The surface this nanobody covered was largely helical, with aromatic and aliphatic side chains set among lysines and glutamates. It belongs to an arthropod protein, transmembrane and TPR repeat-containing protein 2, and the sequence here may be just one domain.

Target sequence: MHKQPPPLCFHQSLTLPSFSITAYGNLANILSSQGKKEEAEWAYKKALSYRSNMADVHYNLGILFQEQKRYHEALQEYKLAIQFRPRMASE

Starting nanobody: QVKLQQSGGGLVQPGGSLRLSCAASESIISSFDAGWYRQAPGNQRELVATISPSGITLYADSVKGRFTISRDNAKNTVYLQMNNLEPGDTAVYYCNLERIINYEIVDQYWGQGTQVTVSS

Co-folded model of the target and the binder:
Amino acid sequence: MHKQPPPLCFHQSLTLPSFSITAYGNLANILSSQGKKEEAEWAYKKALSYRSNMADVHYNLGILFQEQKRYHEALQEYKLAIQFRPRMASE
Amino acid sequence: QVKLQQSGGGLVQPGGSLRLSCAASESIISSFDAGWYRQAPGNQRELVATISPSGITLYADSVKGRFTISRDNAKNTVYLQMNNLEPGDTAVYYCNLERIINYEIVDQYWGQGTQVTVSS
Repeated sequence: MHKQPPPLCFHQSLTLPSFSITAYGNLANILSSQGKKEEAEWAYKKALSYRSNMADVHYNLGILFQEQKRYHEALQEYKLAIQFRPRMASE
Repeated sequence: QVKLQQSGGGLVQPGGSLRLSCAASESIISSFDAGWYRQAPGNQRELVATISPSGITLYADSVKGRFTISRDNAKNTVYLQMNNLEPGDTAVYYCNLERIINYEIVDQYWGQGTQVTVSS
């Protein structure tokens, strides 16, 4: 992973525990299943701000956009989901 | 440049209540995610509650139903109302402001920390 170290305190989020990232993603899934689409979108984007390469989160955000007929946005997220898909699963 | 000033902590008996405040030195909180985190000695900092600019709230399971995050944009202040406090809530509490654009944190500020101690 190539680091982008902060010139300031901007990257203090790098010390944020992974449980917080997972919590936002899990909450977003729950909110989406409850039909709370705006809240789900916020939580997905929050999770991605801490770790941008989560294929499953991009995929779920794409589903959320597609359900709202936001097809261009959905396509963009699906492309990112494919890009970040784990490639080493057979190993 | 932006400074977050925390207040409202202290010593309280189990079952008691406290309200934490976090005042920003500039009128900016309406466009920021706000949050409260806590850290007990020997532990990592953990999420307590967050609130989005549109008012969407998230709570850790351990505090749901007991804690309430809110903001007052006119006073440029974020609050955490803590009810029915338990000894396990003992920690230093930190407020946080973040602005996220296109999946990137572009601004982030932390308060100085406020000690909350719940003990008999």

Numbering is sequential along each chain, not by an antibody scheme. Initially, CDR1 and CDR2 gathered around target W42, CDR3 ran along target K45 to Y50, and the framework rested against target L16 to Y24. Nothing was measured experimentally: both the structures and the effects on binding are computational predictions.

## Trial 1: S52A/N102G

My read on S52A/N102G was a probable gain in predicted affinity, and it became the current lead. In CDR2, A52 stayed against target W42, an aromatic surface that may suit a methyl better than a hydroxyl. CDR3 position 102 had no lasting contact before or after, but neighbouring Y103 gained target H58, and binder I56 reached target E38. Either replacement could have been responsible.

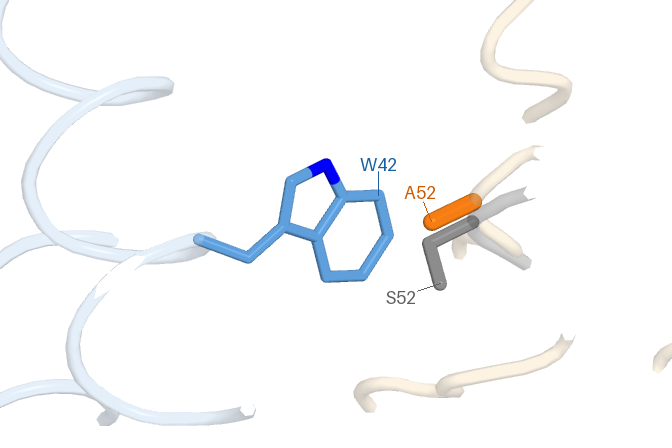
S52A beside target W42, with the old side chain gray, the new one orange and the target blue. Only one of the repeated predictions is pictured each time, with dashes for its possible hydrogen bonds; a bond that most other predictions lack is treated as absent in the text.

## Trial 2: Y103M/I105V

Taken as a pair, Y103M/I105V appeared to disfavor binding in the model and was dropped. Binder Y103 had lain against target K45, L48 and H58 and hydrogen-bonded to target E77, while binder I105 covered target S49 and Y50. The variant could not be placed reliably, but methionine lacks tyrosine's ring and hydroxyl, and valine offers less surface than isoleucine.

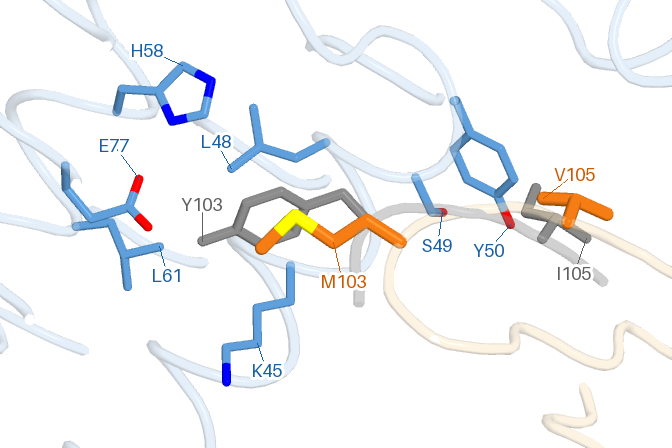
Y103M/I105V with target K45, L48, Y50, H58 and E77.

## Trial 3: A52Y/L58M

Predicted affinity following A52Y/L58M turned out much lower, so the current lead stood. Both CDR2 positions had touched target W42, with binder L58 also meeting target Y24 and A43. No dependable pose emerged. Tyrosine may have been too large for alanine's space, though the more flexible methionine could also have cost something.

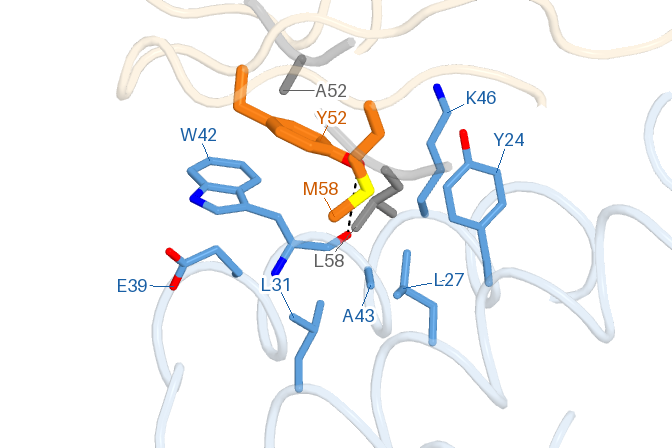
A52Y/L58M with target Y24, L27, W42 and A43.

## Trial 4: L58I/E104D/I105N/V106I

L58I/E104D/I105N/V106I was expected to improve binding, and all four replacements entered the current lead. The pose shifted, with binder I58 keeping target W42 and exchanging target Y24 and A43 for L27.

In CDR3, E104 had held no stable contact. The shorter D104 made backbone-to-backbone hydrogen bonds with target L48 and S49, lay against the target loop at R51 and S52, and hydrogen-bonded to that serine's side chain and backbone. Binder N105 bonded backbone to backbone with target S49, while binder I106 took over the packing against target S49 and Y50. Binder Y103 left target K45 and gained target S52 and L80. I suspect this closer fit around the helix end helped, but no replacement was isolated.

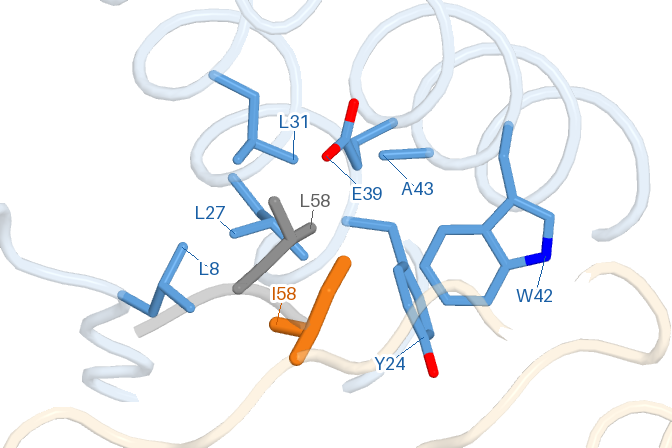
L58I with target Y24, L27, W42 and A43.

## Trial 5: Y103L/D104G

Y103L/D104G appeared to impair predicted binding severely and was set aside without a credible pose. Leucine cannot reproduce the tyrosine's hydrogen bond to target E77. Glycine keeps the backbone groups that met target L48 and S49, but offers no side chain to target S52 and may have loosened the loop.

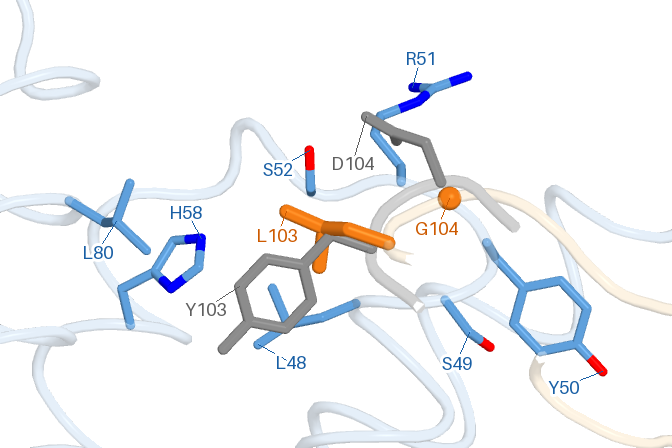
Y103L/D104G laid onto the earlier pose, with target L48, S49, S52 and H58.

## Trial 6: D33V/T50I/E98K/Y103Q

By the calculation, D33V/T50I/E98K/Y103Q badly compromised binding and was not kept. Binder D33 and E98 had both formed salt bridges with target K46, binder D33 and T50 touched target W42, and binder Y103 bonded to target E77. The variant had no trustworthy placement. Removing both acids and putting a lysine near target K46 looked unfavorable, but so did losing the tyrosine ring.

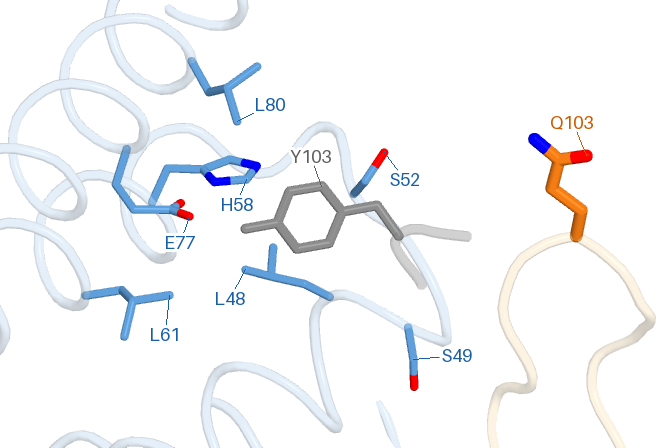
Y103Q superposed on the earlier pose, with target L48, H58, E77 and L80.

## Trial 7: E98Y/Y103F/N105S/Q108F

I read E98Y/Y103F/N105S/Q108F as a large loss in predicted affinity, leaving the current lead unchanged. These CDR3 replacements removed the charge facing target K46 and the hydroxyl facing target E77. Binder N105 had bonded through its backbone, and binder Q108 only grazed target Y50, so I suspect those two less, although no firm pose was available to check.

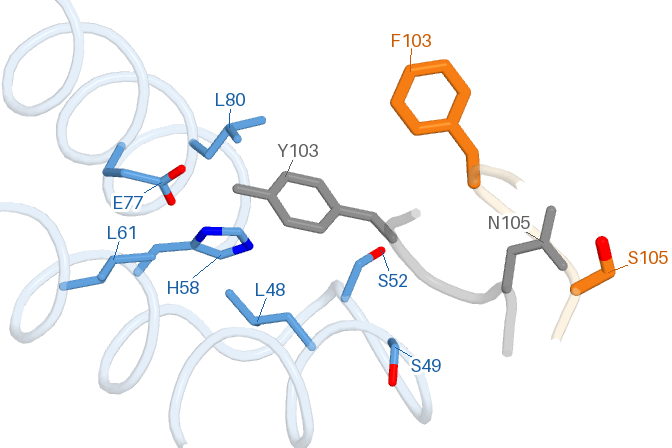
Y103F/N105S on the earlier pose, with target S49, H58 and E77.

## Trial 8: G102N/D104E

Taken together, G102N/D104E appeared to disfavor modelled binding strongly and was discarded. Both replacements restored starting residues, yet the complex became uncertain. Binder G102 had only brushed target L48 and S49, so its value may have been backbone freedom. Glutamate keeps aspartate's charge, but its extra methylene could have spoiled the fit to target S52.

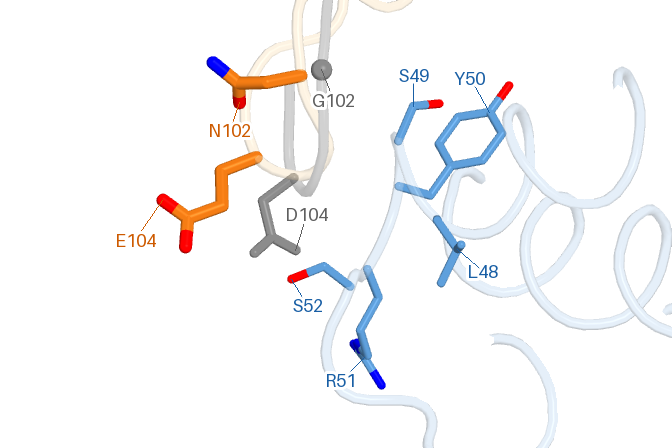
G102N/D104E overlaid on the earlier pose, with target L48 through S52.

## Trial 9: D104Y/I106V

Computed affinity after D104Y/I106V came out far lower, with no settled pose, and neither replacement was retained. A bulky ring would plausibly struggle where the compact aspartate had bonded to target S52. Valine also trimmed the side chain that had rested on target S49 and Y50.

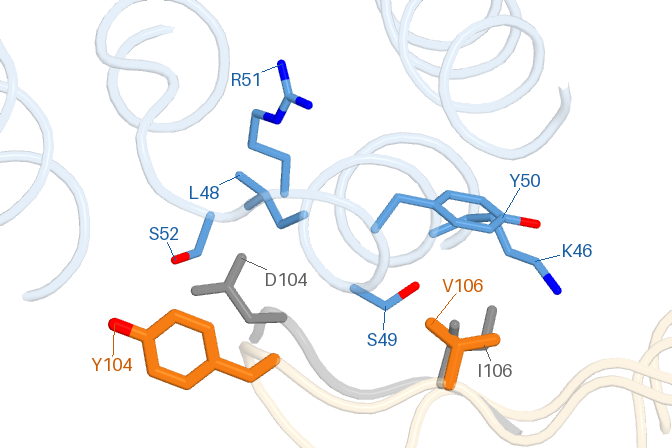
D104Y/I106V on the earlier pose, with target S49, Y50, R51 and S52.

## Trial 10: E98Y/G102H

E98Y/G102H was expected to weaken binding greatly, and the current lead stayed. Binder E98 had paired with target K46 and hydrogen-bonded to target Y50, and neutral tyrosine cannot supply that salt bridge. Histidine may also have restricted the loop at position 102. The new contacts were too uncertain to interpret.

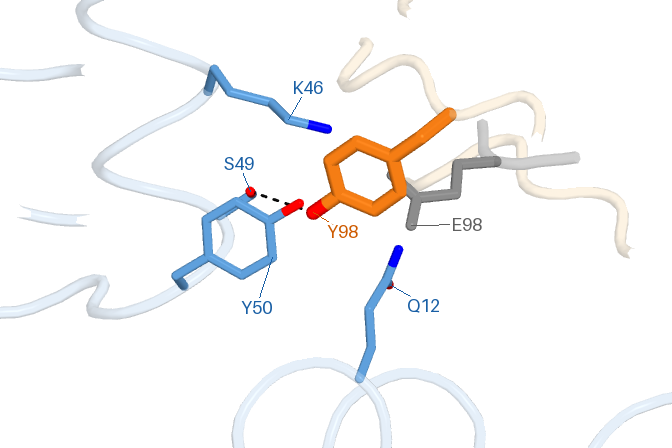
E98Y with target K46, S49 and Y50.

## Trial 11: T50S/N105Q

T50S/N105Q appeared to impair predicted binding and was not carried forward. In a shifted pose, CDR2 position 50 gave up packing on target W42 for a hydrogen bond to target Y24. Binder Q105 kept the backbone bond to target S49. Binder E98 and I106 gained packing against target K46, while binder D104 lost target R51. The lost contacts may have outweighed the new ones, but the model did not settle why.

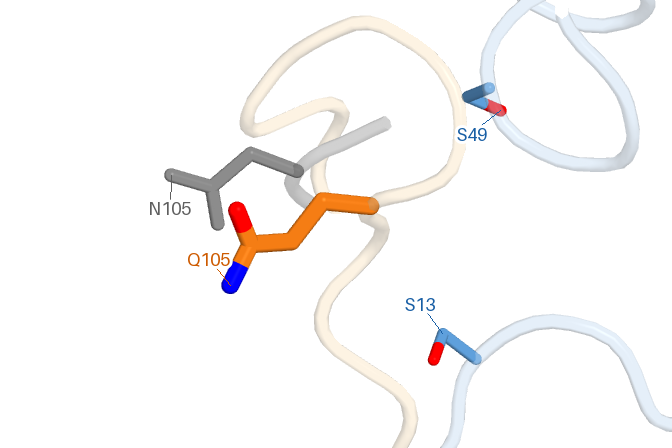
N105Q with target S13 and S49.

## Trial 12: I56Q/Y103K

According to the prediction, I56Q/Y103K compromised binding heavily, and it was rejected. In CDR2, I56 had leaned on target E38 and E39, and glutamine made that position polar. Lysine at binder position 103 might in principle pair with target E77, but lacks the ring that had sat among target L48, H58 and L80. No convincing arrangement emerged.

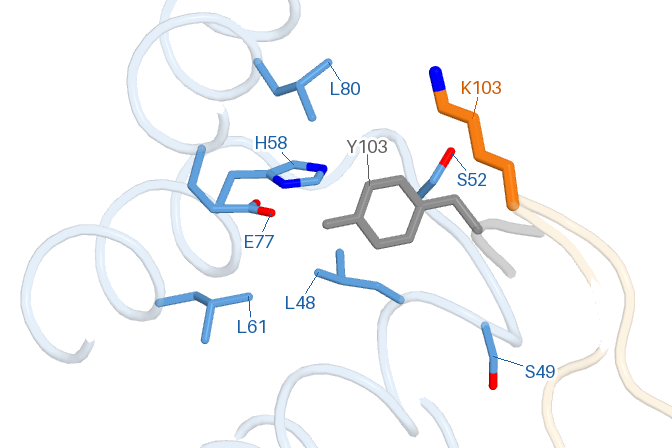
Y103K laid onto the earlier pose, with target L48, H58, E77 and L80.

## Trial 13: I100R/G102P

My reading of I100R/G102P was a steep fall in predicted affinity, so it went no further. Binder I100 had lain across target K45, K46 and S49, where arginine would bring positive charge beside two lysines. Proline would constrain the backbone that glycine had left free. Both remain inferences, since the pose was unresolved.

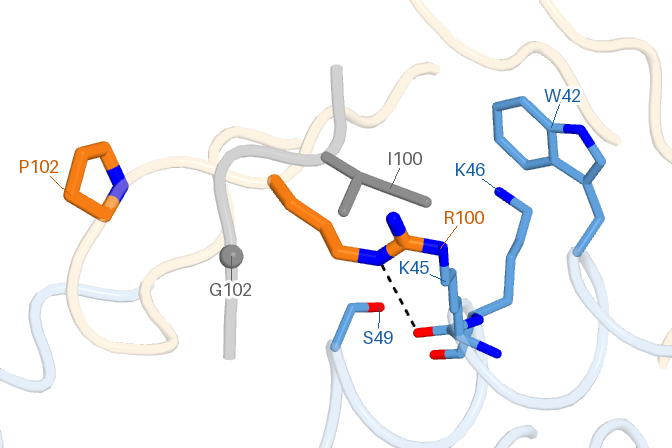
I100R/G102P with target W42, K45, K46 and S49.

## Trial 14: G102F

Taken on its own, G102F appeared to disfavor computed binding sharply, and glycine stayed. This single replacement left the complex ill-defined, although G102 had scarcely met target L48 and S49. Direct contacts do not explain that; the loop probably needed glycine's small size or unusual backbone angles.

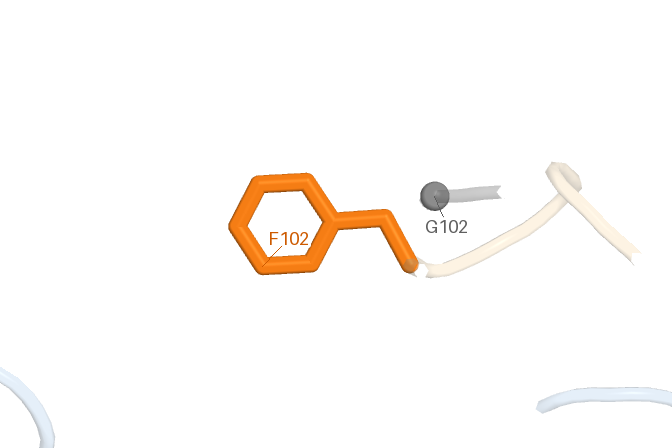
G102F, with no target residue close enough to be drawn.

## Trial 15: E98Y

Predicted affinity following E98Y turned out far lower, and the glutamate was kept. Previously tried only alongside other replacements, E98Y was enough by itself to leave no reliable pose. That suggests the salt bridge to target K46 and hydrogen bond to target Y50 mattered, though tyrosine's bulk may also have interfered.

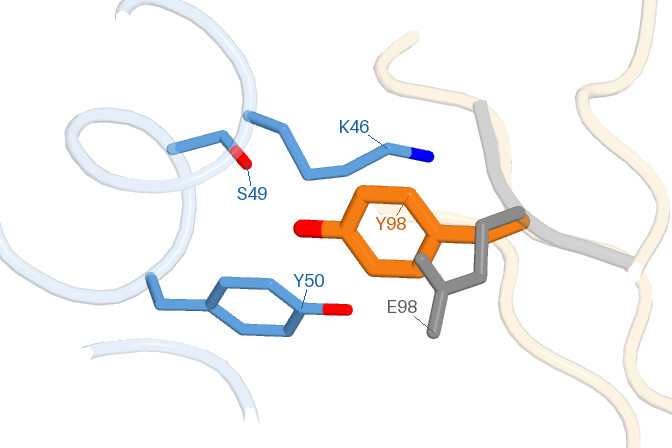
E98Y superposed on the earlier pose, with target K46, S49 and Y50.

## Trial 16: A52L/I58Y/Y59L/D104R

A52L/I58Y/Y59L/D104R was expected to weaken binding drastically and was dropped. It enlarged both binder A52 and I58 beside target W42, and put a long, positive side chain where binder D104 had nestled against target R51 and S52. Binder Y59 had made no persistent contact. Crowding and repulsion are both plausible, but the variant could not be positioned with confidence.

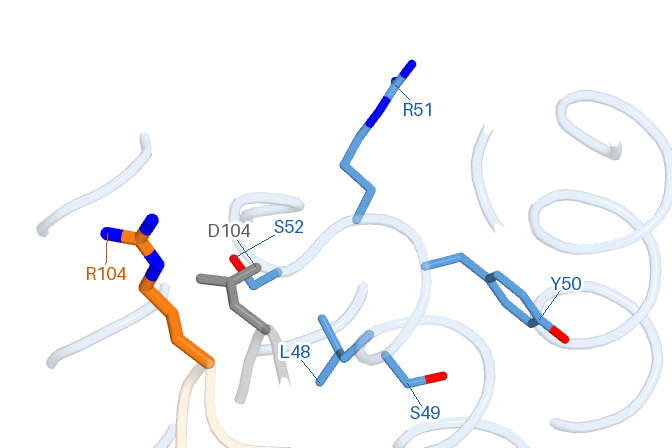
D104R with target L48, S49, R51 and S52.

## Trial 17: Y103N

Y103N appeared to impair modelled binding greatly, so tyrosine remained, and the variant gave no clear pose. Asparagine can hydrogen-bond, but was probably too short to reach target E77 or to span target L48, S52, H58 and L80. Here the loss could be assigned to position 103 alone.

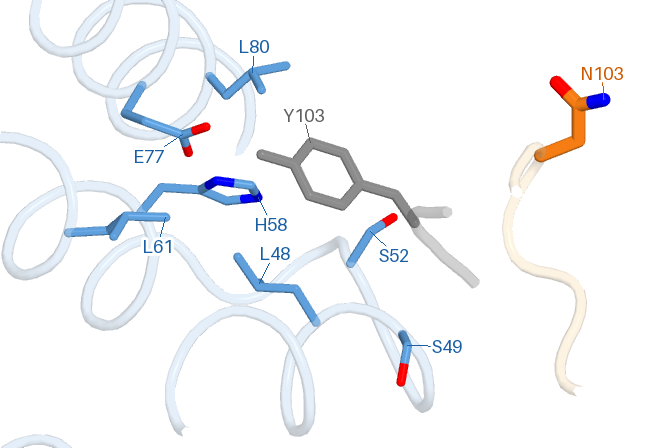
Y103N on the earlier pose, with target L48, H58, E77 and L80.

## Trial 18: A34P

Per the calculation, A34P appeared to boost binding, and it joined the current lead. Neither residue at this CDR1 position kept contact with the target, but the pose moved. Binder P53 now met target W42, binder S54 hydrogen-bonded to target E39, and binder Q108 to target Y50. The effect was presumably indirect, perhaps through proline shaping the backbone beside binder D33.

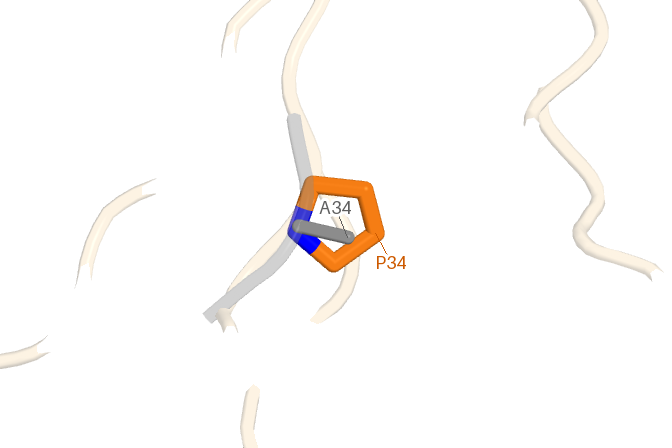
A34P, with no target residue near enough to be shown.

## Trial 19: I100T/Y103H

I read I100T/Y103H as a large drop in predicted affinity, and it was not adopted. In the shifted pose, binder T100 kept target S49 but lost target K45 and K46. Binder H103 touched only target S52, giving up target L48, H58 and L80 and the hydrogen bond to target E77. The smaller side chains apparently left too much uncovered for a new contact between binder L47 and target Y24 to compensate.

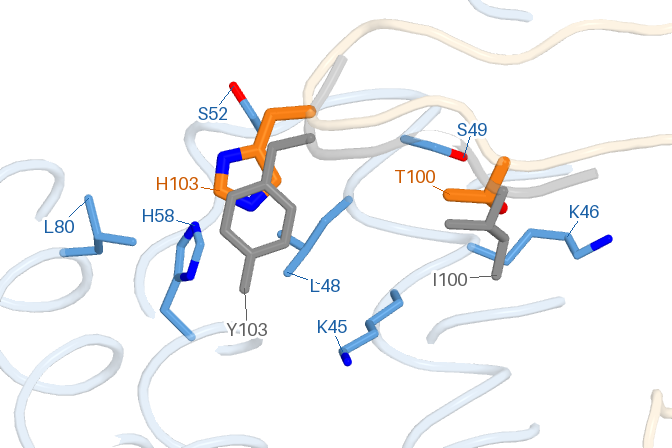
I100T/Y103H with target K45, K46, S49, S52 and H58.

## What the target wants

The best design carried A34P/S52A/L58I/N102G/E104D/I105N/V106I, from trials 1, 4 and 18. It was predicted to bind far better than the start, with moderate confidence in the modelled interface.

Final nanobody: QVKLQQSGGGLVQPGGSLRLSCAASESIISSFDPGWYRQAPGNQRELVATIAPSGITIYADSVKGRFTISRDNAKNTVYLQMNNLEPGDTAVYYCNLERIIGYDNIDQYWGQGTQVTVSS

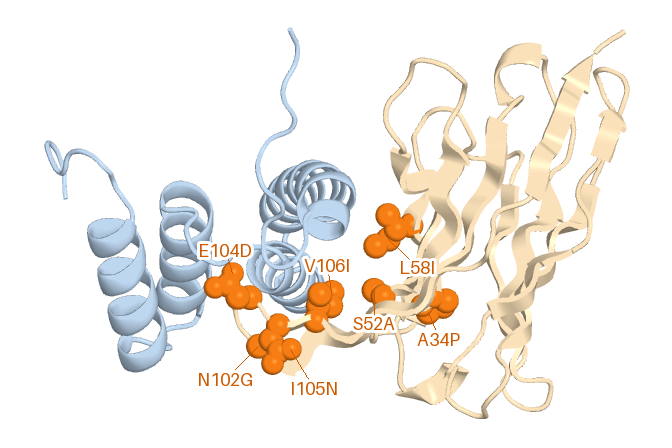
The whole final complex, with the target pale blue, the binder pale orange and side chains that differ from the start as orange spheres.

The predictions favor a CDR3 fitted around the end of the target helix at L48 to S52. On the binder, that means tyrosine at 103, with its ring against target L48, H58 and L80 and its hydroxyl at target E77, and glycine at 102. Binder E98 supplies an acid for target K46 and Y50. Single replacements support all three positions. Evidence from combined replacements also favors a short acid at binder position 104, asparagine at 105, isoleucines at 100 and 106, and D33 as a second partner for target K46.

Around target W42, the predictions favor compact side chains, namely binder T50, A52 and I58, with proline at binder position 34 apparently helping indirectly. They argue against adding bulk beside target W42 or at binder positions 102 and 104, bringing positive charge near target K45, K46 or R51, and giving up the tyrosine at binder position 103.